# Nanobody design review: a bacterial TfoX N-terminal domain-containing protein

Target sequence: MTHSEILADRIRQALAHLFSVKEQKMIGGHSFMVNGKLCVGVYGSGDMLLRCDPKETDELLTRKGARWAEMNGKPMAKGWVLISSEGLTSQKDFDDWIGVALDFNRKRSQ

Starting nanobody, numbered sequentially along the chain: QVQLQESGGGLVQAGGSLRLSCAASGNIDDTDGMGWYRQAPGKEREFVAAINEQGNTLYADSVKGRFTISRDNAKNTVYLQMNSLKPEDTAVYYCASLFADYWGQGTQVTVSS

The predicted pose of the binder on its target:
Amino acid sequence: MTHSEILADRIRQALAHLFSVKEQKMIGGHSFMVNGKLCVGVYGSGDMLLRCDPKETDELLTRKGARWAEMNGKPMAKGWVLISSEGLTSQKDFDDWIGVALDFNRKRSQ
Amino acid sequence: QVQLQESGGGLVQAGGSLRLSCAASGNIDDTDGMGWYRQAPGKEREFVAAINEQGNTLYADSVKGRFTISRDNAKNTVYLQMNSLKPEDTAVYYCASLFADYWGQGTQVTVSS
Repeated sequence: MTHSEILADRIRQALAHLFSVKEQKMIGGHSFMVNGKLCVGVYGSGDMLLRCDPKETDELLTRKGARWAEMNGKPMAKGWVLISSEGLTSQKDFDDWIGVALDFNRKRSQ
Repeated sequence: QVQLQESGGGLVQAGGSLRLSCAASGNIDDTDGMGWYRQAPGKEREFVAAINEQGNTLYADSVKGRFTISRDNAKNTVYLQMNSLKPEDTAVYYCASLFADYWGQGTQVTVSS
């Protein structure tokens, strides 16, 4: 399995308890939609793309493996973070990232 | 919720031009930008072009140099200018939010040889 397929499997398992999850292709990647809204995605060769609160982006970027998300080589606005494999190695770090994404997804759905 | 409505599709001869529009309404801050996808009969939906809230653009290789995406923030509308159209550009064109949270219903573009 590729790094991207392994990450997608981890995300799928982490979201398996939710009833309204859909997977779909997006620009350059594979997205997990929760309640019809992008929650997390697999981007590039195996980075996790995460939708988050713009106000929290600066702090999240200080975490291991986190960096600005980019479009066509240019940074995206606050509210987007890419997490490399180094930031997802521990189950605790992975679960923390999923929690950040789900918390923001909940706000967007309400 | 965001509503996306495409317009501007139609029949055009090869070498011709069309301009598609996508008007967004509702909670448009949720879109993060907008883009275009297309689906030809018997094929998978494919990415065409996108523009984010900062004005950064991205194009599929098959349309670079012929299609231009642009935005009118005052009208919450994104445009796709399609020049030098080819029969292989024939498809239903869908407007979507940048990461496909929301979709329009599609507009048909038919390019005759």

Every structure and every effect on binding described here is a computational prediction, and none has been measured.

## 1. Candidate N52→T + L58→A

N52→T + L58→A vs. the starting design: weaker predicted binding. Both swaps are in the binder's CDR2, where N52 rests against target M71 and L58 grazes target I27, M71 and N72. Threonine branches close to the backbone, and alanine gives up most of leucine's nonpolar surface. The candidate has no reliable pose, so its contacts are unknown and neither swap can be singled out.

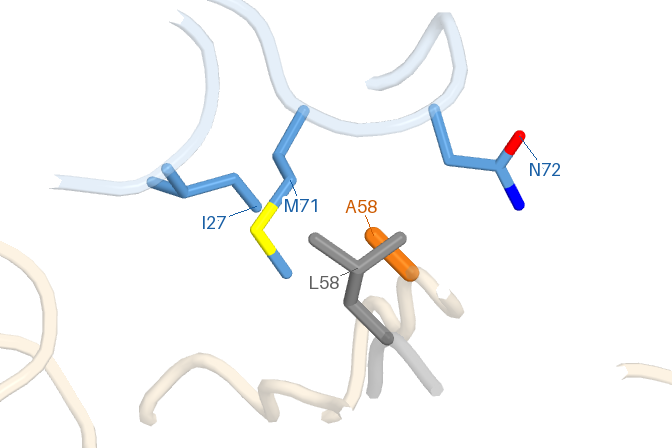
L58→A near target I27, M71 and N72, with the old side chain in gray, the new one in orange and target residues in blue. The close-ups each come from a single predicted structure, whose polar contacts are dashed; the description keeps to bonds found in a majority of the models.

## 2. Candidate D30→Y + T57→S

In the model, D30→Y + T57→S renders the binder less sticky toward the target. D30 in CDR1 forms a salt bridge with target K37, which a neutral tyrosine cannot keep. T57 in CDR2 hydrogen-bonds to target N72 through its backbone, so serine could in principle do the same. With no dependable pose, the cause stays open.

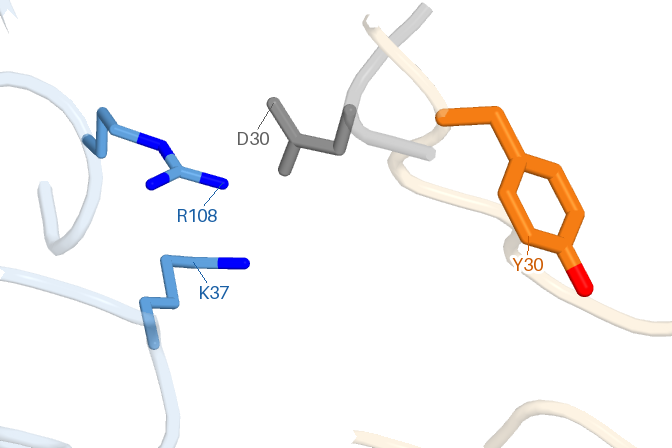
D30→Y beside target K37 and R108.

## 3. Candidate Q54→F + Y102→G

With Q54→F + Y102→G, the binder is predicted to bind less avidly. Q54 in CDR2 lies against target M76 and A77 and hydrogen-bonds to the A77 backbone, while Y102 in CDR3 hydrogen-bonds to target K37. Neither replacement has a side chain able to make such bonds, and glycine may also loosen CDR3. The model cannot place this candidate with confidence.

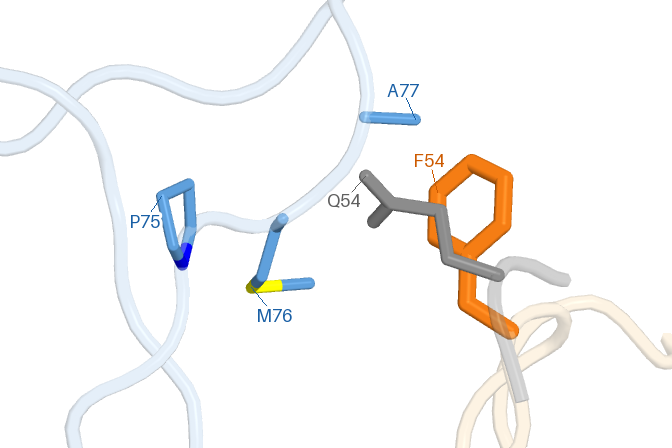
Q54→F beside target P75, M76 and A77.

## 4. Candidate L58→A + F99→Y

For the L58→A + F99→Y variant, the computed affinity declines sharply. F99 in CDR3 sits among target M26, L38, L49, M76 and W80, a hydrophobic cluster well suited to a plain aromatic ring. Tyrosine adds a hydroxyl that needs both room and a polar partner, while alanine shortens the binder's lightly touching L58. No clear pose emerges, and either swap could contribute.

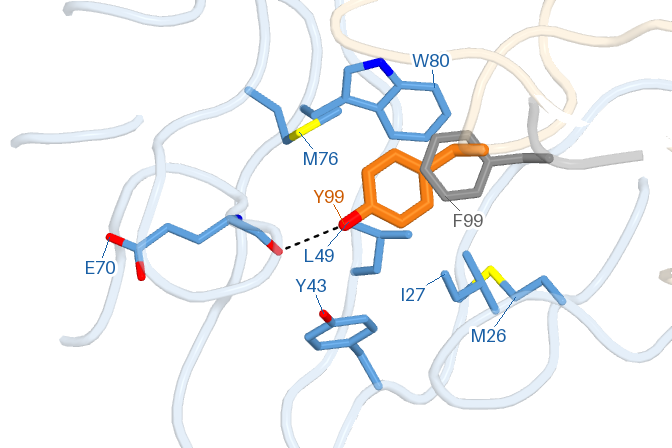
F99→Y among target residues including M26, L49, M76 and W80.

## 5. Candidate L58→N + D101→S

L58→N + D101→S vs. the starting design: much weaker predicted binding. D101 in CDR3 lies against target M33, hydrogen-bonds to the backbone of target L38 and pairs with R108 on a target helix. Serine lacks its charge and reach, and asparagine makes binder position 58 polar beside target I27 and M71. Both changes are plausible liabilities, but the pose is too uncertain to confirm either.

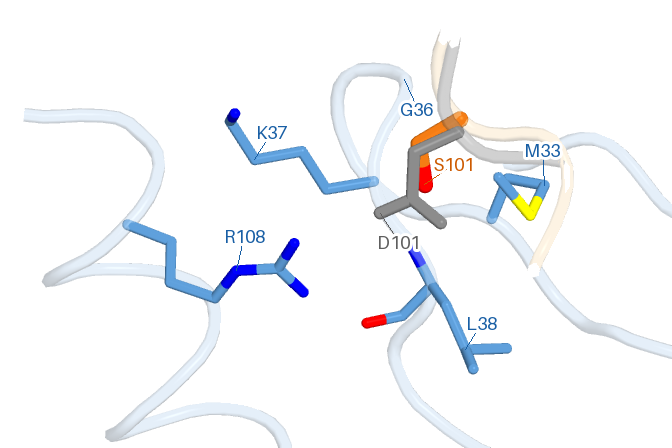
D101→S laid onto the earlier pose, near target M33, L38 and R108.

## 6. Candidate F99→Y

F99→Y alone leaves the modelled binder less sticky toward the target. One added hydroxyl is enough to cost the design its confident pose, which suggests that the cluster around target L38, M76 and W80 accommodates it poorly. The decline is smaller than in candidate 4, hinting that L58→A adds a cost of its own there.

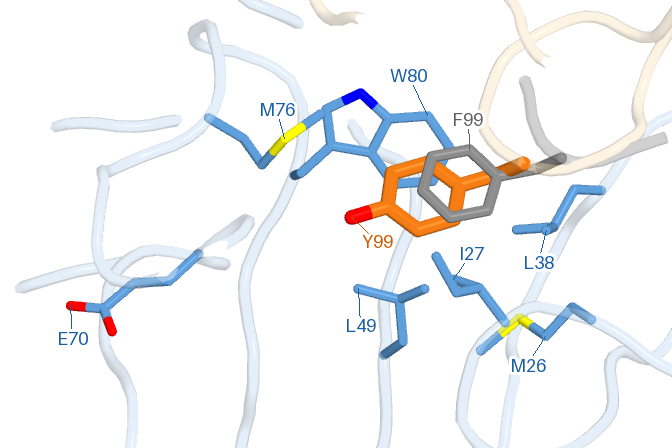
F99→Y among target M26, L38, L49, M76 and W80.

## 7. Candidate D32→F + I51→W

With D32→F + I51→W, the binder may well bind less avidly, by the model's estimate. D32 in CDR1 forms a salt bridge with target R51 and leans on target W80, both on strands. Phenylalanine cannot supply that charge. Binder I51 in CDR2 only brushes target M71, and a much larger tryptophan could disturb the loop. These remain inferences, as no trustworthy pose is found.

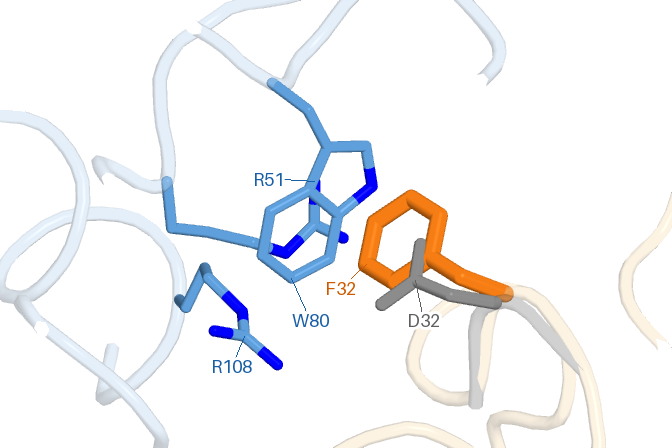
D32→F laid onto the earlier pose, near target R51, W80 and R108.

## 8. Candidate I51→N + D101→N

For the I51→N + D101→N variant, predicted affinity falls. Asparagine keeps roughly the shape of binder D101 but cannot form its salt bridge with target R108. At binder position 51, it replaces a hydrophobic side chain that may help support CDR2. The placement is unresolved, so the two effects cannot be separated.

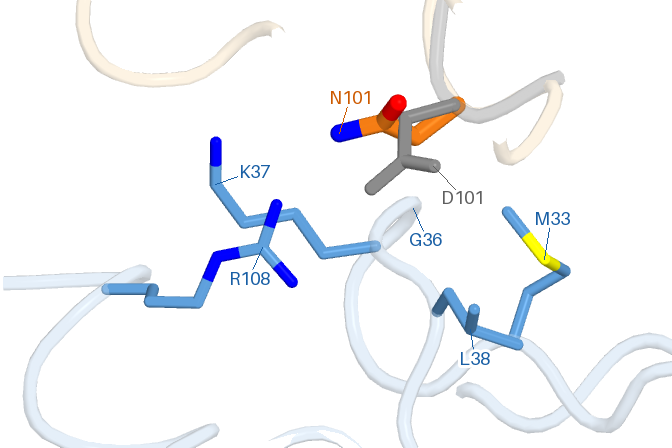
D101→N laid onto the earlier pose, near target M33, L38 and R108.

## 9. Candidate L98→I + D101→N

L98→I + D101→N vs. the starting design: weaker binding, as computed. L98 in CDR3 packs against target M71, and isoleucine changes its shape while staying hydrophobic. Again there is no firm pose. Candidates 5, 8 and 9 all remove the charge of binder D101, which suggests that it matters, although each carries another swap.

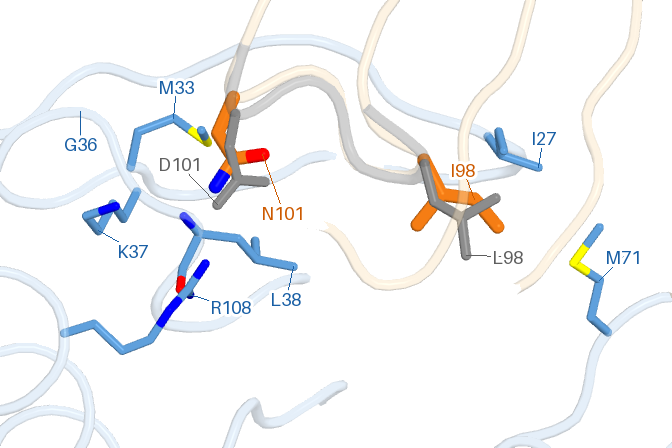
L98→I + D101→N laid onto the earlier pose, near target I27, M33, L38, M71 and R108.

## 10. Candidate Q54→L + Y102→Q

In the prediction, Q54→L + Y102→Q makes the binder far less sticky toward the target. Leucine gives up the side-chain hydrogen bonding of binder Q54 at target A77. Glutamine is shorter and more flexible than binder Y102 and may not reproduce its bond to target K37. No credible pose shows which matters, and the starting design remains the best design so far.

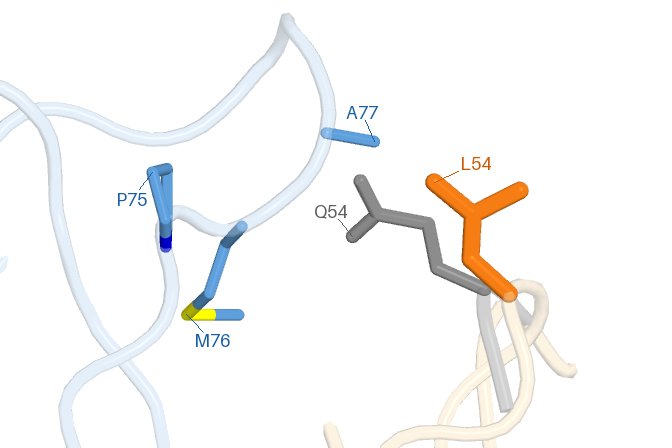
Q54→L laid onto the earlier pose, beside target P75, M76 and A77.

## 11. Candidate N52→T + A100→D

With N52→T + A100→D, the binder is expected to bind more avidly. A100 in CDR3 only skims target Q24 and M33, whereas D100 lies against target K37 and forms salt bridges with target R51 and R108. Binder T52 keeps the packing on target M71.

The surrounding contacts shift too. Binder D30 gains a salt bridge to target R108 as D101 loses its own, and binder F99 and D101 form backbone-to-backbone hydrogen bonds with target L38 and G36, respectively. Packing is lost between binder D32 and target W80, and between binder F99 and target L49. An acid within this basic patch is an attractive explanation, but neither swap is tested alone. Both are carried forward.

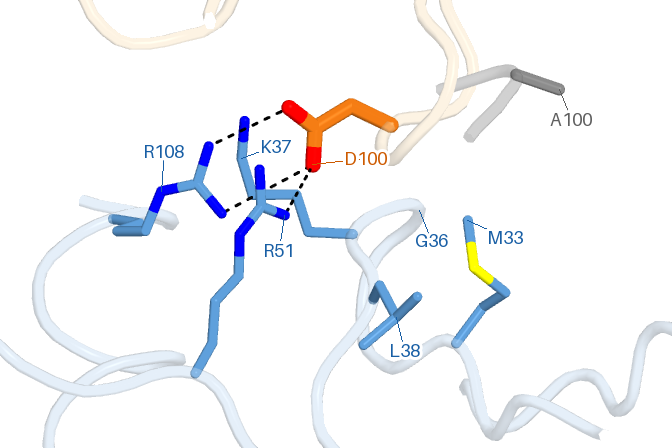
A100→D near target K37, R51 and R108, with the old binder laid onto the new pose.

## 12. Candidate D30→G

For the D30→G variant, modelled affinity improves over the best design so far. Binder D30 has salt bridges to target K37 and R108, while glycine only grazes R108. Neighbouring binder D29 now pairs with that arginine instead. Glycine may let CDR1 bend to present D29, or it may ease the crowding of acids now that binder D100 serves the same patch. The swap is kept.

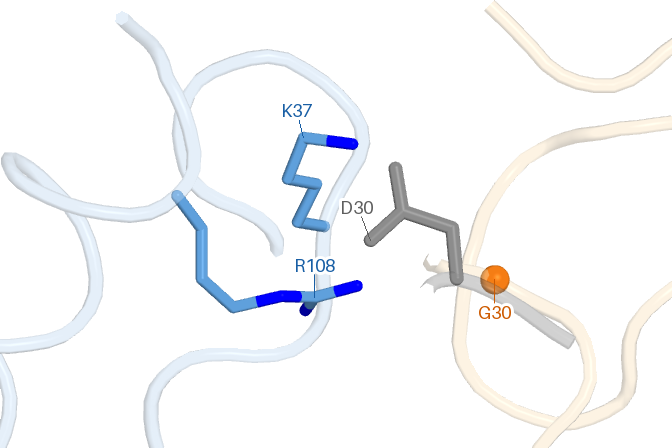
D30→G beside target K37 and R108.

## 13. Candidate F99→Y

F99→Y vs. the best design so far: weaker predicted binding. This time the pose is interpretable. Like F99, binder Y99 packs against target M26, L38, M76 and W80 and keeps the backbone hydrogen bond with L38. The contacts do not explain the decline, though the cost of burying a hydroxyl could.

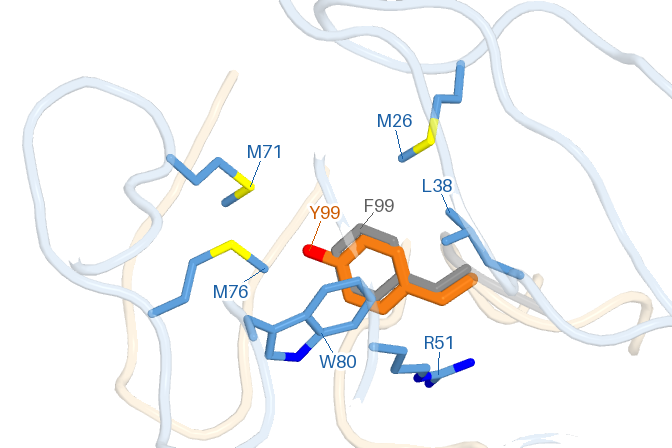
F99→Y among target M26, L38, R51, M71, M76 and W80.

## 14. Candidate Q54→L + L98→I

In the model, Q54→L + L98→I renders the binder stickier toward the target. Binder Q54 at this stage packs only on target A77, without its original hydrogen bond, and L54 reaches both M76 and A77. Binder L98 has just a glancing contact with target M26, and I98 has no steady contact.

Leucine plausibly suits this nonpolar stretch of target loop, but isoleucine could also help by shaping CDR3. Both swaps appear in earlier candidates that fare worse, with different partners and on the starting design, so their value may depend on context. The pair is carried forward.

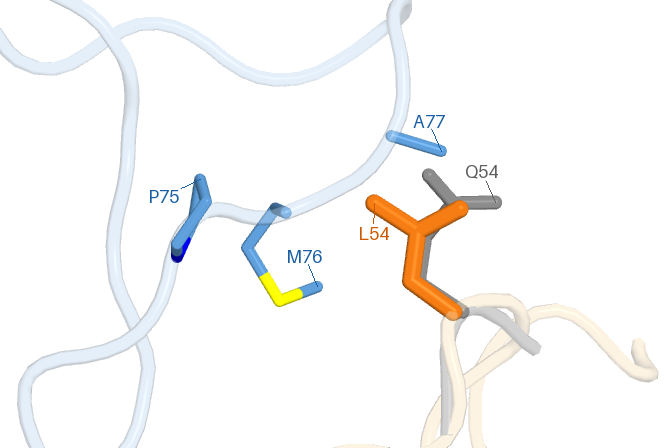
Q54→L beside target P75, M76 and A77.

## 15. Candidate N56→G + F99→Y

With N56→G + F99→Y, the binder is predicted to bind far less avidly than the best design so far. N56 in CDR2 lies against target K74 and hydrogen-bonds to the backbone of target K74 and P75. Glycine loses those bonds and only brushes target M71 and K74. Binder Y99 keeps the packing on target L38, M76 and W80 and the backbone bond to L38, but loses the bond that the F99 backbone now makes to target R51. Either loss could contribute.

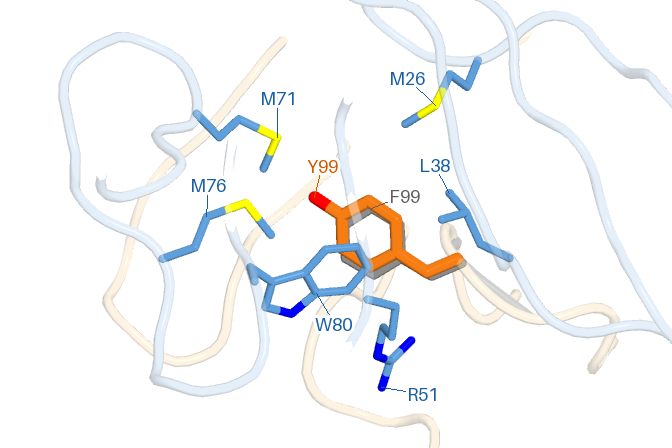
F99→Y near target M26, L38, R51, M71, M76 and W80.

## 16. Candidate F99→Y

For the F99→Y variant, computed affinity drops steeply from the best design so far. Packing on target L38, M76 and W80 persists, as does the backbone bond to L38. However, the backbone bond to target R51 disappears, and binder D32 loses a hydrogen bond to target W80. The hydroxyl may be unsettling the ring and its neighbours. Because this swap alone causes a large decline, candidate 15 says little about N56→G.

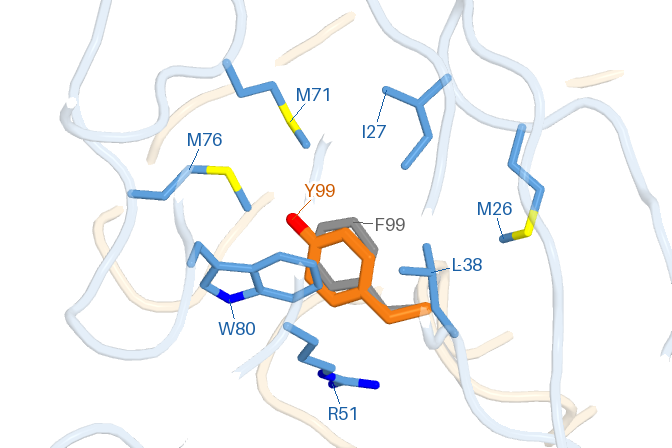
F99→Y surrounded by target M26, I27, L38, R51, M71, M76 and W80.

## 17. Candidate G33→V + F99→Y

G33→V + F99→Y vs. the best design so far: weaker modelled binding. G33 in CDR1 has no steady contact, while valine lightly touches target M71, M76 and W80. Binder Y99 keeps its contacts with target L38 and W80 and gains M26, but loses M76 and the bond to R51. Binder I98 now packs on target I27, and binder D101 trades packing on target G36 for a salt bridge with target K22. The decline is milder than in candidate 16, so valine may partly offset the tyrosine. Neither swap is kept.

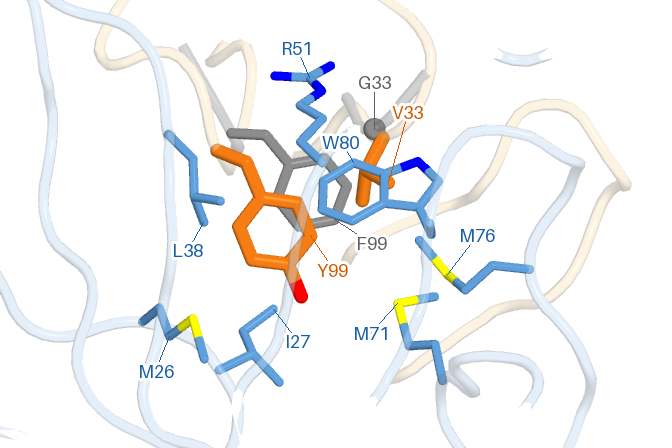
G33→V + F99→Y near target M26, I27, L38, R51, M71, M76 and W80.

## The best design and what the target wants

Candidate 14 is the best overall, carrying D30→G + N52→T + Q54→L + L98→I + A100→D. It is predicted to bind far better than the starting design, with a moderately confident interface.

Final sequence: QVQLQESGGGLVQAGGSLRLSCAASGNIDGTDGMGWYRQAPGKEREFVAAITELGNTLYADSVKGRFTISRDNAKNTVYLQMNSLKPEDTAVYYCASIFDDYWGQGTQVTVSS

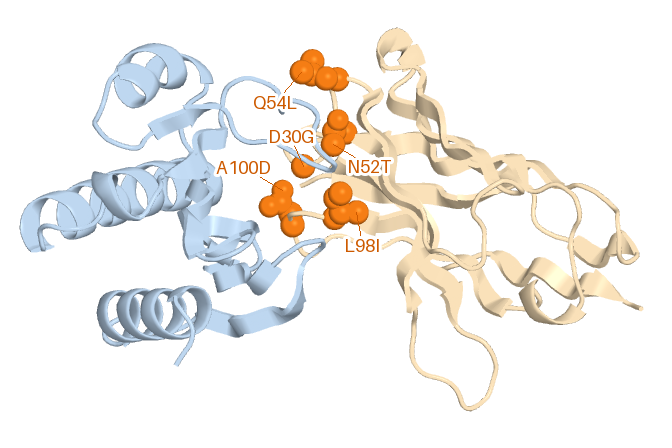
The final complex, with the target in pale blue, the binder in pale orange and the side chains that differ from the start as orange spheres.

The predictions favor phenylalanine at binder position 99, with its ring against target L38, M76 and W80 and its backbone bonded to target L38 and R51. They also favor well-placed acids facing the target's basic patch: binder D100 at R51 and R108, D32 at R51 and D29 at R108. Binder position 30 does better as glycine once D100 is present. Binder D101 and Y102 complete this region with hydrogen bonds to target G36 and K37, respectively.

Along the target's loops, the favored design sets modest, largely nonpolar side chains against nonpolar ones: binder T52 on M71 and M76, L54 on M76 and A77, and L58 and framework F47 on I27. The side chain of binder N56 bonds to the backbone of target K74 and P75, and the backbone of binder T57 bonds to target N72.

The clearest thing to avoid is tyrosine at binder position 99, which lowers predicted binding in every background tried. The predictions also lean against neutralizing binder D32 or D101 and against replacing binder I51, L58 or Y102, although those warnings rest only on paired swaps with uncertain poses.